# Fitting a minibinder to a DUF2147 protein

How can one small protein cover exposed hydrophobic side chains while also satisfying the polar groups beside them? That is the problem posed by this site on a DUF2147 domain-containing protein from Rhodobacterales. Its strands carry leucines and valines that suit nonpolar packing, while nearby loops present amides and charges that need hydrogen-bond partners once water is displaced.

Target sequence: MTRFAVISAIWMAAPGALQAEAILGTWLTGPDNKSQVAHMRIKRCGPAICGTVLRAFDKSGQPVTTPNVGKQVIWDVTPDGQGVYRGKVLLPLYKTVVDGMFDVSGDRLTLKGCLGPVCKSQSWTRVE

Starting binder: SEEEARAVAREAEELLAELKAQGKTEEARQLEAAMRTIGPGNPRLMKVLVLMLRPPRLPINESP

Backbone model:
């Protein structure tokens, strides 16, 4: 009798992959109202997750230097289940912090930024 | 200043009319709720809310 419950134990070995957060990586933001986009690096920052603007591009795809390049504009991001994350987002134009909800599905991320009853959304795509 | 508060209140009312005319009922509801909740006492916060709603895109990486 060489039947094993080994197959069930093998599937349990995948928990290491479940420790990775889907939000981590570099994301191409949606265009802002000047048609500029940015690479947003999302990484671990101690027990939480944060985001920094790595570089920005104009509507022609040319690199631009902005005051936001190098700035951490996302912080205190934590998982909220089912590919959803929540944290703080700085809107640099208005020097105002909003509540952010990040809905990650594969190579797509939808950011919903809310200030009181007013919310707006932006879609991002994974760069790496 | 009182002039800033008045200007922001006017901007909010103009935007509300535009949203209703465009059939953007959810955005109009959000703005009405903000106008009731915040009122004239915090014109800076109200200005940010108007600025968030007027352009089509969230300015996550936008600078002056």
């Amino acid at each position: 009798m060489t039947r094993f419950a080994v197959i069930s134990a093998i599937w349990m070995a995948a928990p290491g992959a479940l420790q990775a957060e889907a939000i981590l990586g570099t994301w191409l933001t949606g265009p802002d109202n000047k048609s500029q986009v940015a690479h947003m690096r999302i990484k671990r920052c101690g027990p939480a997750i944060c985001g920094t603007v790595l570089r920005a591009f104009d509507k022609s795809g040319q690199p631009v230097t902005t005051p936001n390049v190098g700035k951490q504009v996302i912080w205190d991001v934590t998982p909220d289940g089912q590919g959803v994350y929540r944290g703080k987002v700085l809107l640099p134009l208005y020097k105002t912090v909003v509540d952010g909800m990040f809905d990650v599905s594969g190579d797509r991320l939808t950011l919903k930024g809310c200030l009181g009853p007013v919310c707006k959304s932006q879609s991002w795509t994974r760069v790496e | 200043s009182e002039e800033e508060a008045r200007a922001v209140a006017r901007e909010a009312e103009e935007l509300l009319a535009e949203l209703k005319a465009q059939g953007k009922t959810e955005e109009a509801r959000q703005l009405e709720a903000a106008m009731r909740t915040i009122g004239p006492g915090n014109p800076r916060l109200m200005k940010v809310l108007v600025l968030m709603l007027r352009p089509p895109r969230l300015p996550i990486n936008e600078s002056p």

The 64-residue binder meets the site with its second and third helices and a C-terminal loop. Every structure and binding effect here, however believable, is computed rather than measured. Each mutant is compared with the reference, meaning the best design so far. Residues belong to the binder unless identified as the target's.

## 1. R57K

R57K gives a predicted loss. In the reference, loop residue Arg57 lies against target Pro31 and Asp32 and hydrogen-bonds with target Asp32 and Asn33. Lysine keeps the positive charge, but the mutant cannot be placed reliably on the target, so the cause remains unclear.

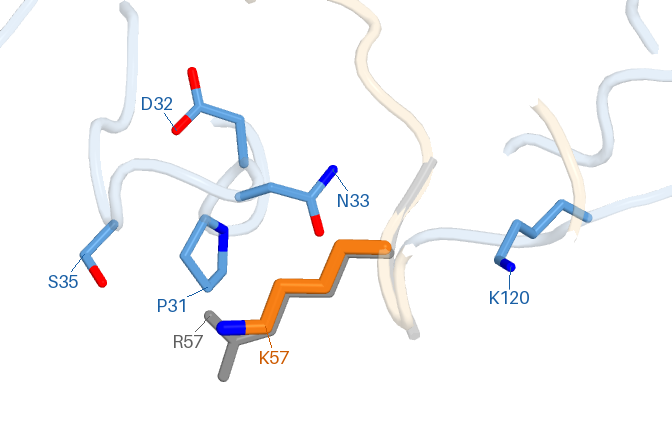
R57K near target Pro31, Asp32 and Asn33, with the old side chain gray, the new one orange and target residues blue. Only one of the repeated predictions is pictured each time, with dashes for its possible hydrogen bonds; the text counts only contacts that most of the models share.

## 2. E62V

With E62V, predicted binding is essentially unchanged. Loop residue Glu62 hydrogen-bonds with target Asn33 and Leu93, but sits near the like charge of target Asp32. Valine instead bonds through its backbone to target Asp32 and Asn68. Relief from repulsion may offset the lost bonds.

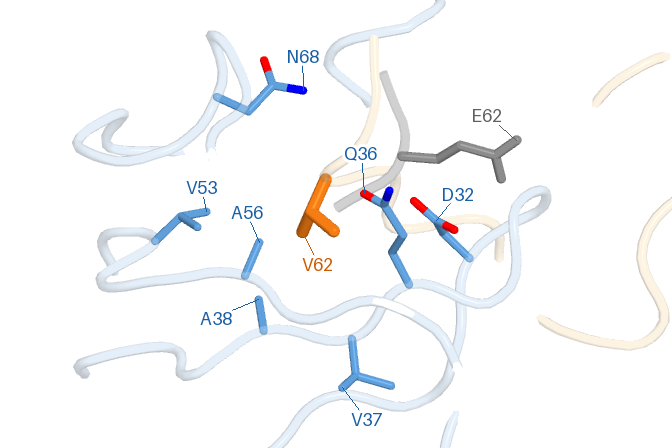
E62V beside target Asp32, Gln36 and Asn68.

## 3. Q30Y and N61H

Together, Q30Y and N61H produce a predicted loss. Gln30, in helix 2, rests on target Pro117 and Val118 and hydrogen-bonds to the backbone of target Cys119. Loop residue Asn61 contacts target Ala38 and Asn68. Rings may fit poorly where these amides sit, but no dependable complex emerges and neither mutation can be singled out.

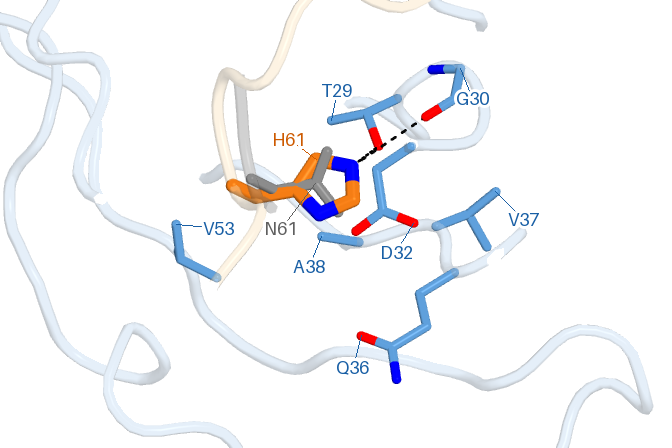
N61H among target Thr29, Gln36 and Ala38.

## 4. P55Q

P55Q brings a large predicted gain and becomes the reference. Like proline, Gln55 touches target Asn33 and bonds through its backbone to target Lys120. Nearby, Met52 gains contact with target Tyr94, and Arg57 adds interactions with target Asn33 and Ser35. Removing proline's backbone constraint may let the start of the loop settle more favorably.

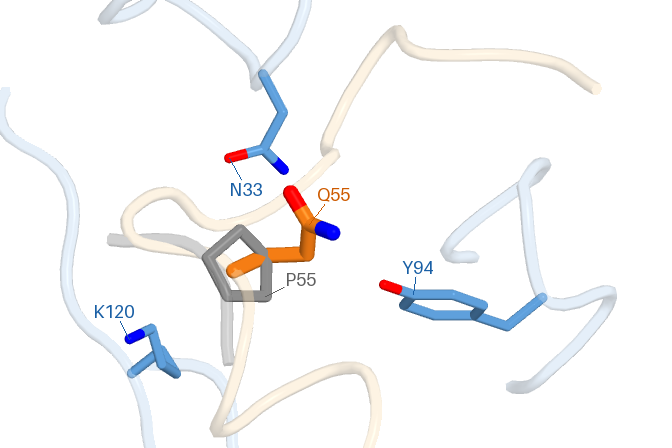
P55Q with target Asn33, Tyr94 and Lys120.

## 5. A34Y and L58S

A34Y with L58S causes a large predicted loss. Tyr34 keeps alanine's contact with target Pro117, although its helix 2 neighbors Gln30 and Ala33 lose packing. In the loop, Ser58 gives up leucine's contacts with target Leu91, Leu111 and Lys120. Crowding at the helix, lost hydrophobic burial, or both could be responsible.

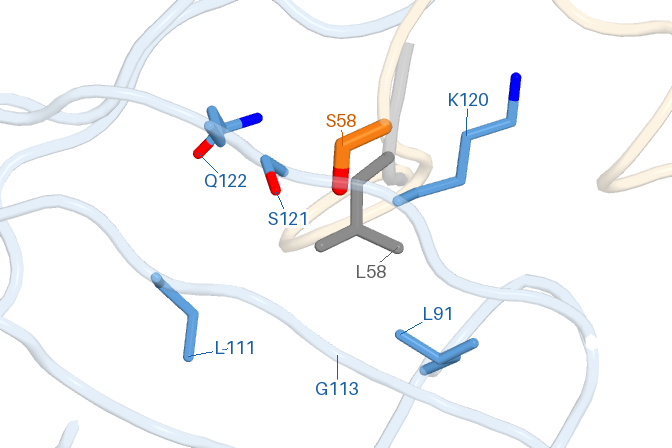
L58S facing target Leu91, Leu111 and Gln122.

## 6. L58F

L58F leaves the prediction about level. Phenylalanine retains leucine's partners and also packs against target Gly113, Ser121 and Gln122. Pro59 and Ser63 lose contacts, however, so the larger ring may simply redistribute packing along the loop.

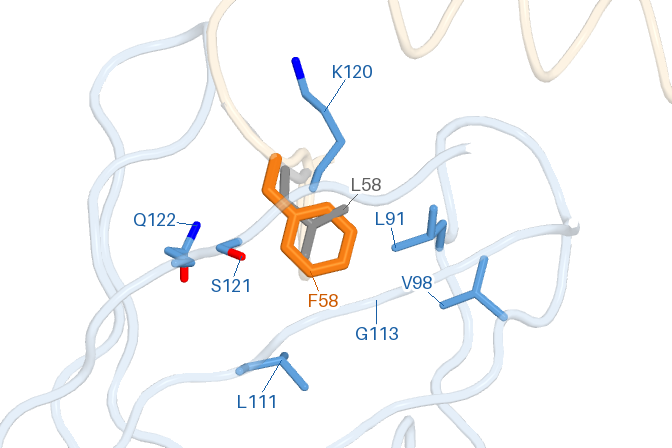
L58F among target Leu91, Leu111, Gly113 and Ser121.

## 7. L58T

L58T also makes no appreciable predicted difference. Threonine loses contact with target Leu91 and Leu111, but stays against target Lys120 and hydrogen-bonds to the backbone of target Ser121. That polar bond plausibly compensates for reduced burial.

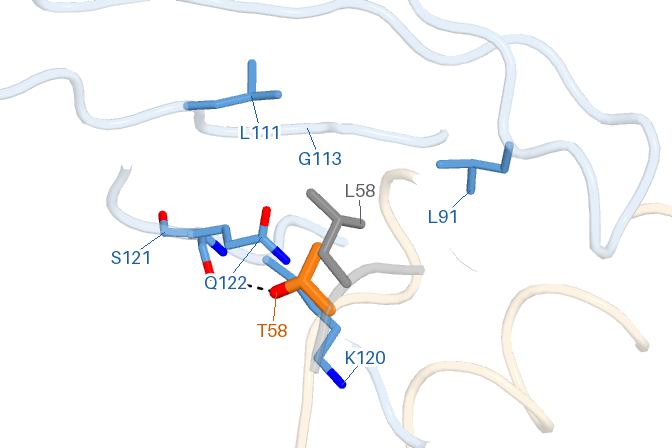
L58T beside target Lys120, Ser121 and Gln122.

## 8. A34V and S63Q

Combining A34V and S63Q leads to a predicted loss. Near the chain's end, Gln63 trades a backbone bond with target Lys34 for a bond to target Asn68. Val34 still touches target Pro117, but Gln30 and Ala33 lose packing, as in the Tyr34 mutant. This suggests limited room at position 34, though neither mutant isolates it.

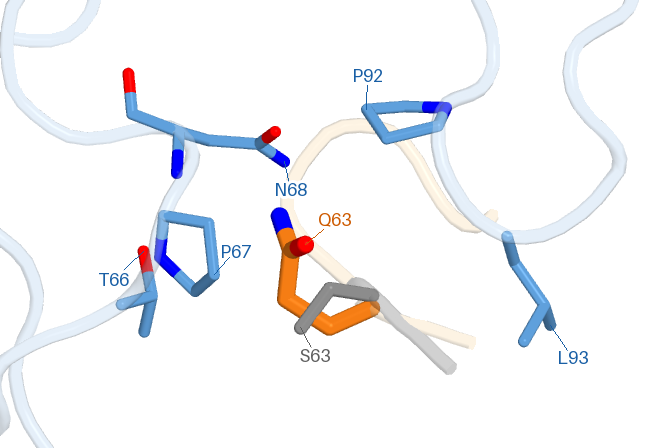
S63Q near target Thr66, Pro67 and Asn68.

## 9. P59F and N61S

The mutant carrying P59F and N61S shows a predicted loss. Pro59 nestles against target Leu91, Leu93 and Tyr94, while Asn61 meets target Ala38 and Asn68. Both replacements only graze the target, and Arg57 loses contacts too, suggesting a less well seated loop.

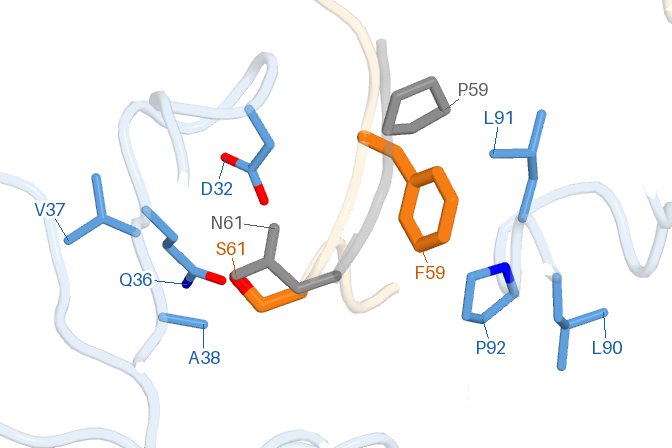
P59F and N61S with target Asp32, Ala38, Leu91 and Pro92.

## 10. R57G

R57G yields a predicted gain and is carried forward. Glycine abandons arginine's network with the target loop around Asp32. Meanwhile Met52 reaches target Leu91, Gln55 hydrogen-bonds to target Tyr94, and Leu58 meets target Gly113. Glycine's flexibility may help its neighbors fit, an option that lysine would not offer.

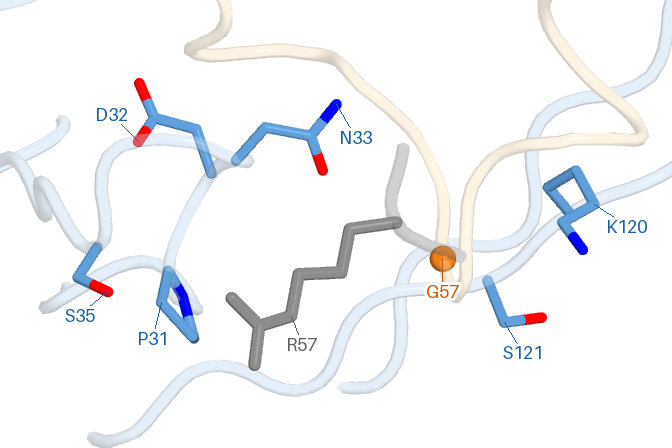
R57G with target Asp32, Asn33, Lys120 and Ser121.

## 11. L58F

On the Gly57 reference, L58F results in a predicted loss. Leu58 now packs against target Ser121 and shares a backbone hydrogen bond with it. Phenylalanine loses both, and Asn61 loses its bond to target Thr29. A previously neutral mutation may become costly once the loop rearranges.

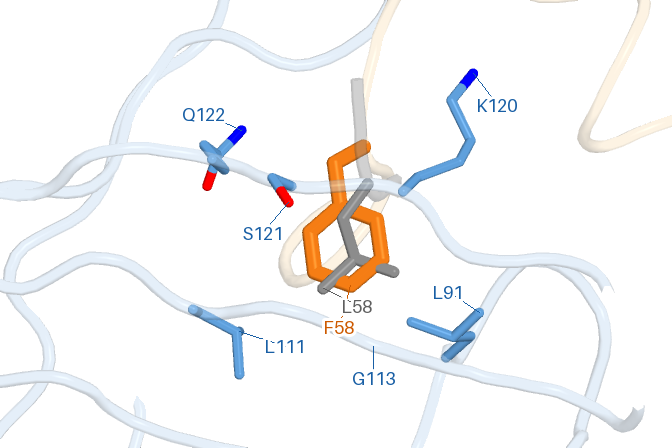
L58F near target Leu111, Ser121 and Gln122.

## 12. L49A and R54K

The pair L49A and R54K delivers a predicted gain, and both enter the reference. In helix 3, Ala49 largely relinquishes leucine's contacts with target Leu115 and Val118, while neither residue at 54 engages the target consistently. Arg44 gains a hydrogen bond to target Thr96, and Met52 regains target Tyr94. The helix may sit better, but the credit cannot be divided.

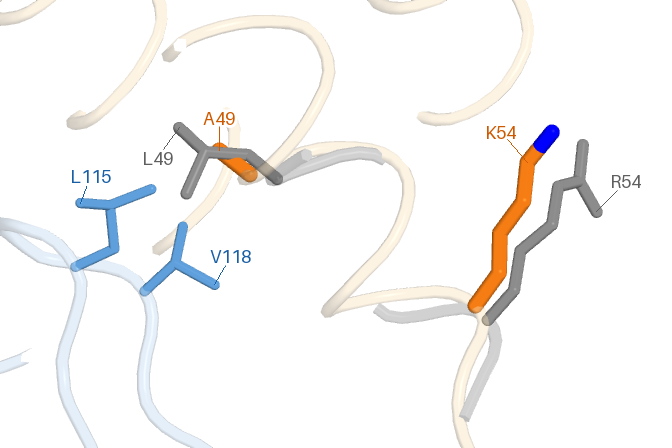
L49A and R54K with target Leu115 and Val118.

## 13. Q30E

Q30E is predicted to be neutral. Glutamate preserves the packing against target Pro117 and Val118 and the bond to the backbone of target Cys119. Shape and hydrogen bonding seem to matter more here than added charge.

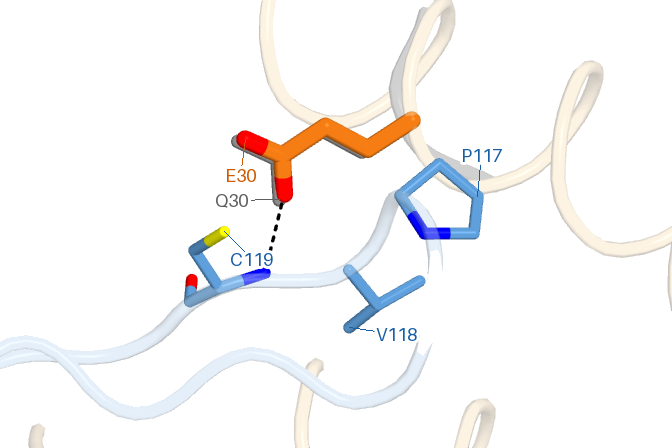
Q30E beside target Pro117, Val118 and Cys119.

## 14. L51E

Predicted binding holds steady with L51E. Either residue leans from helix 3 onto target Tyr94, perhaps because glutamate's methylene groups supply enough nonpolar surface.

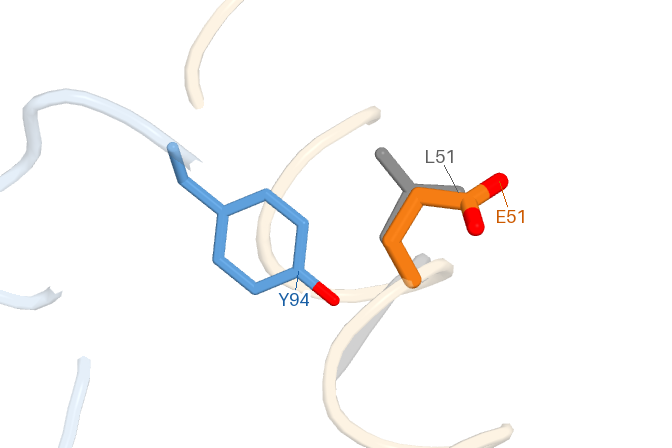
L51E next to target Tyr94.

## 15. R44F and P59V

R44F plus P59V amounts to no clear predicted change. Phe44 cannot make arginine's hydrogen bond to target Thr96, and Val59 touches target Asp32 instead of target Tyr94. The contacts do not explain why these changes are tolerated.

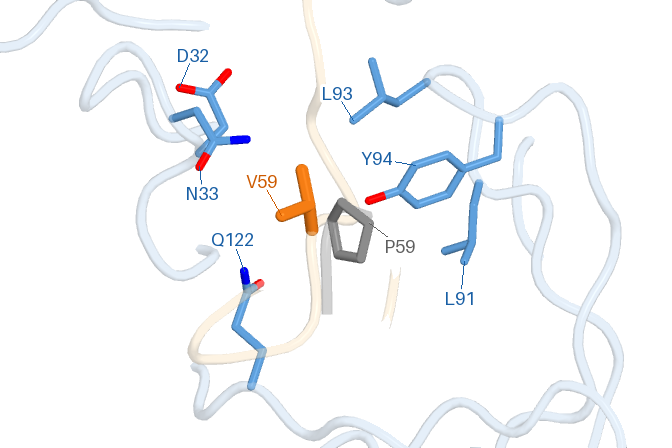
P59V with target Asp32, Leu93 and Tyr94.

## 16. L53Q

L53Q gives neither a predicted gain nor a loss. Near the end of helix 3, glutamine keeps leucine's contact with target Val118 and adds a backbone bond to target Lys120, which Met52 no longer packs against. A fully hydrophobic side chain appears unnecessary here.

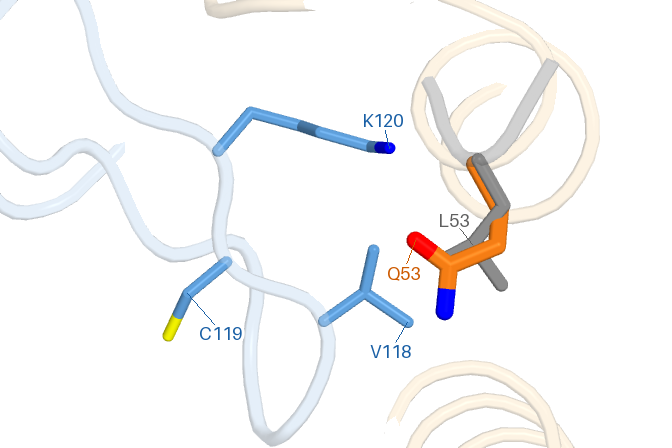
L53Q near target Val118 and Lys120.

## 17. P64L

After P64L, the prediction stays much the same. Terminal Pro64 only brushes the target, whereas leucine contacts target Leu93 and bonds through its backbone to target Lys34. Losing the bond between Asn61 and target Thr29 may cancel any benefit.

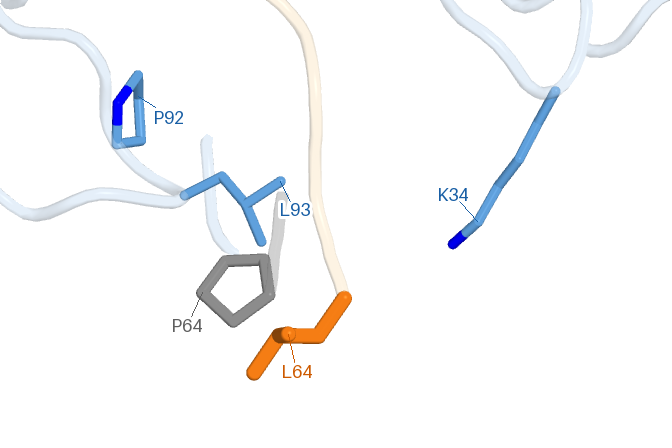
P64L beside target Lys34, Pro92 and Leu93.

## 18. L58F

With Ala49 and Lys54 present, L58F has little predicted effect. Phenylalanine keeps most of leucine's packing, and its backbone pairs with target Pro31 instead of target Ser121. Gly57 also bonds to target Asn33, suggesting an alternative loop arrangement of similar quality.

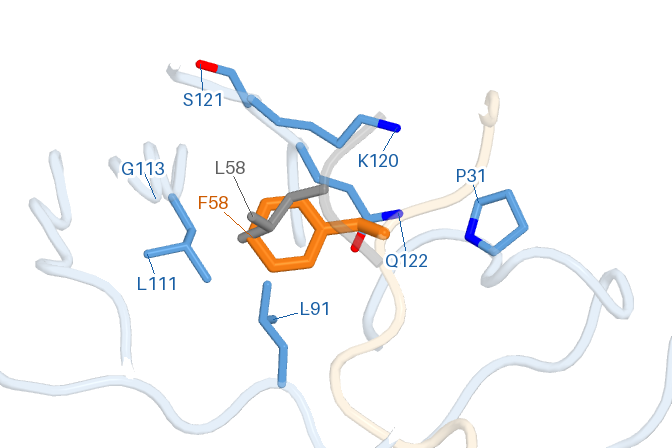
L58F among target Pro31, Leu91, Leu111 and Ser121.

## 19. Q30F

Q30F incurs a large predicted loss. The ring still touches target Val118, but loses target Pro117 and the hydrogen bond to target Cys119. Ala34 also parts from target Pro117. Given that glutamate is tolerated, a slender polar side chain probably helps anchor helix 2.

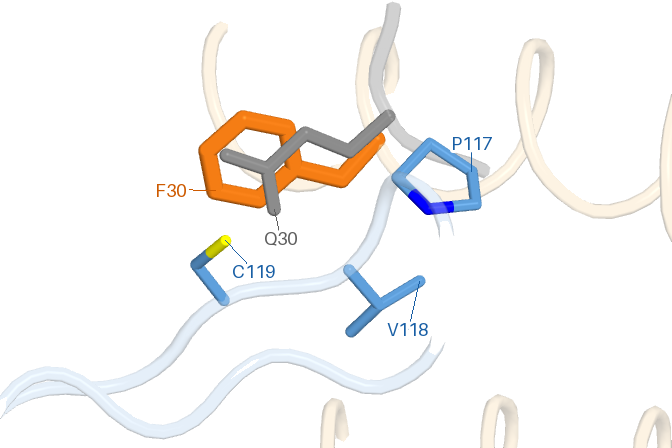
Q30F facing target Pro117, Val118 and Cys119.

## What the target wants

The best design overall is mutant 12, which carries L49A, R54K, P55Q and R57G. It shows a large predicted gain over the start and a confidently modelled interface.

Final binder: SEEEARAVAREAEELLAELKAQGKTEEARQLEAAMRTIGPGNPRLMKVAVLMLKQPGLPINESP

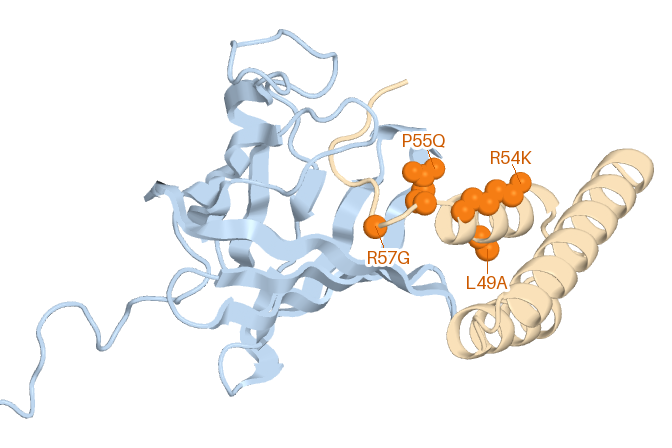
The whole final complex, with the target pale blue, the binder pale orange and side chains that differ from the start as orange spheres.

On helix 2, the predictions favor glutamine or glutamate at 30, bonding to the backbone of target Cys119, with small alanines at 33 and 34 against target Pro117. On helix 3, nonpolar Leu45, Val48 and Met52 cover the patch around target Tyr94, Leu115 and Val118, although no mutation tests them. Positions 51 and 53 accept polar replacements, and Ala49 and Lys54 are favored as a pair.

In the loop, the predictions favor glutamine over proline at 55 and glycine over a long basic residue at 57. Leucine suits position 58, against target Leu91 and Leu111, and phenylalanine never improves on it. Ile60 adds nonpolar contact with target Val89 and Trp124, while the amide of Asn61 bonds to target Thr29 and Gln122.

Above all, the predictions argue against an aromatic residue at 30. Larger residues at 34 and replacements for Asn61 also look unfavorable, though that evidence comes only from paired mutations.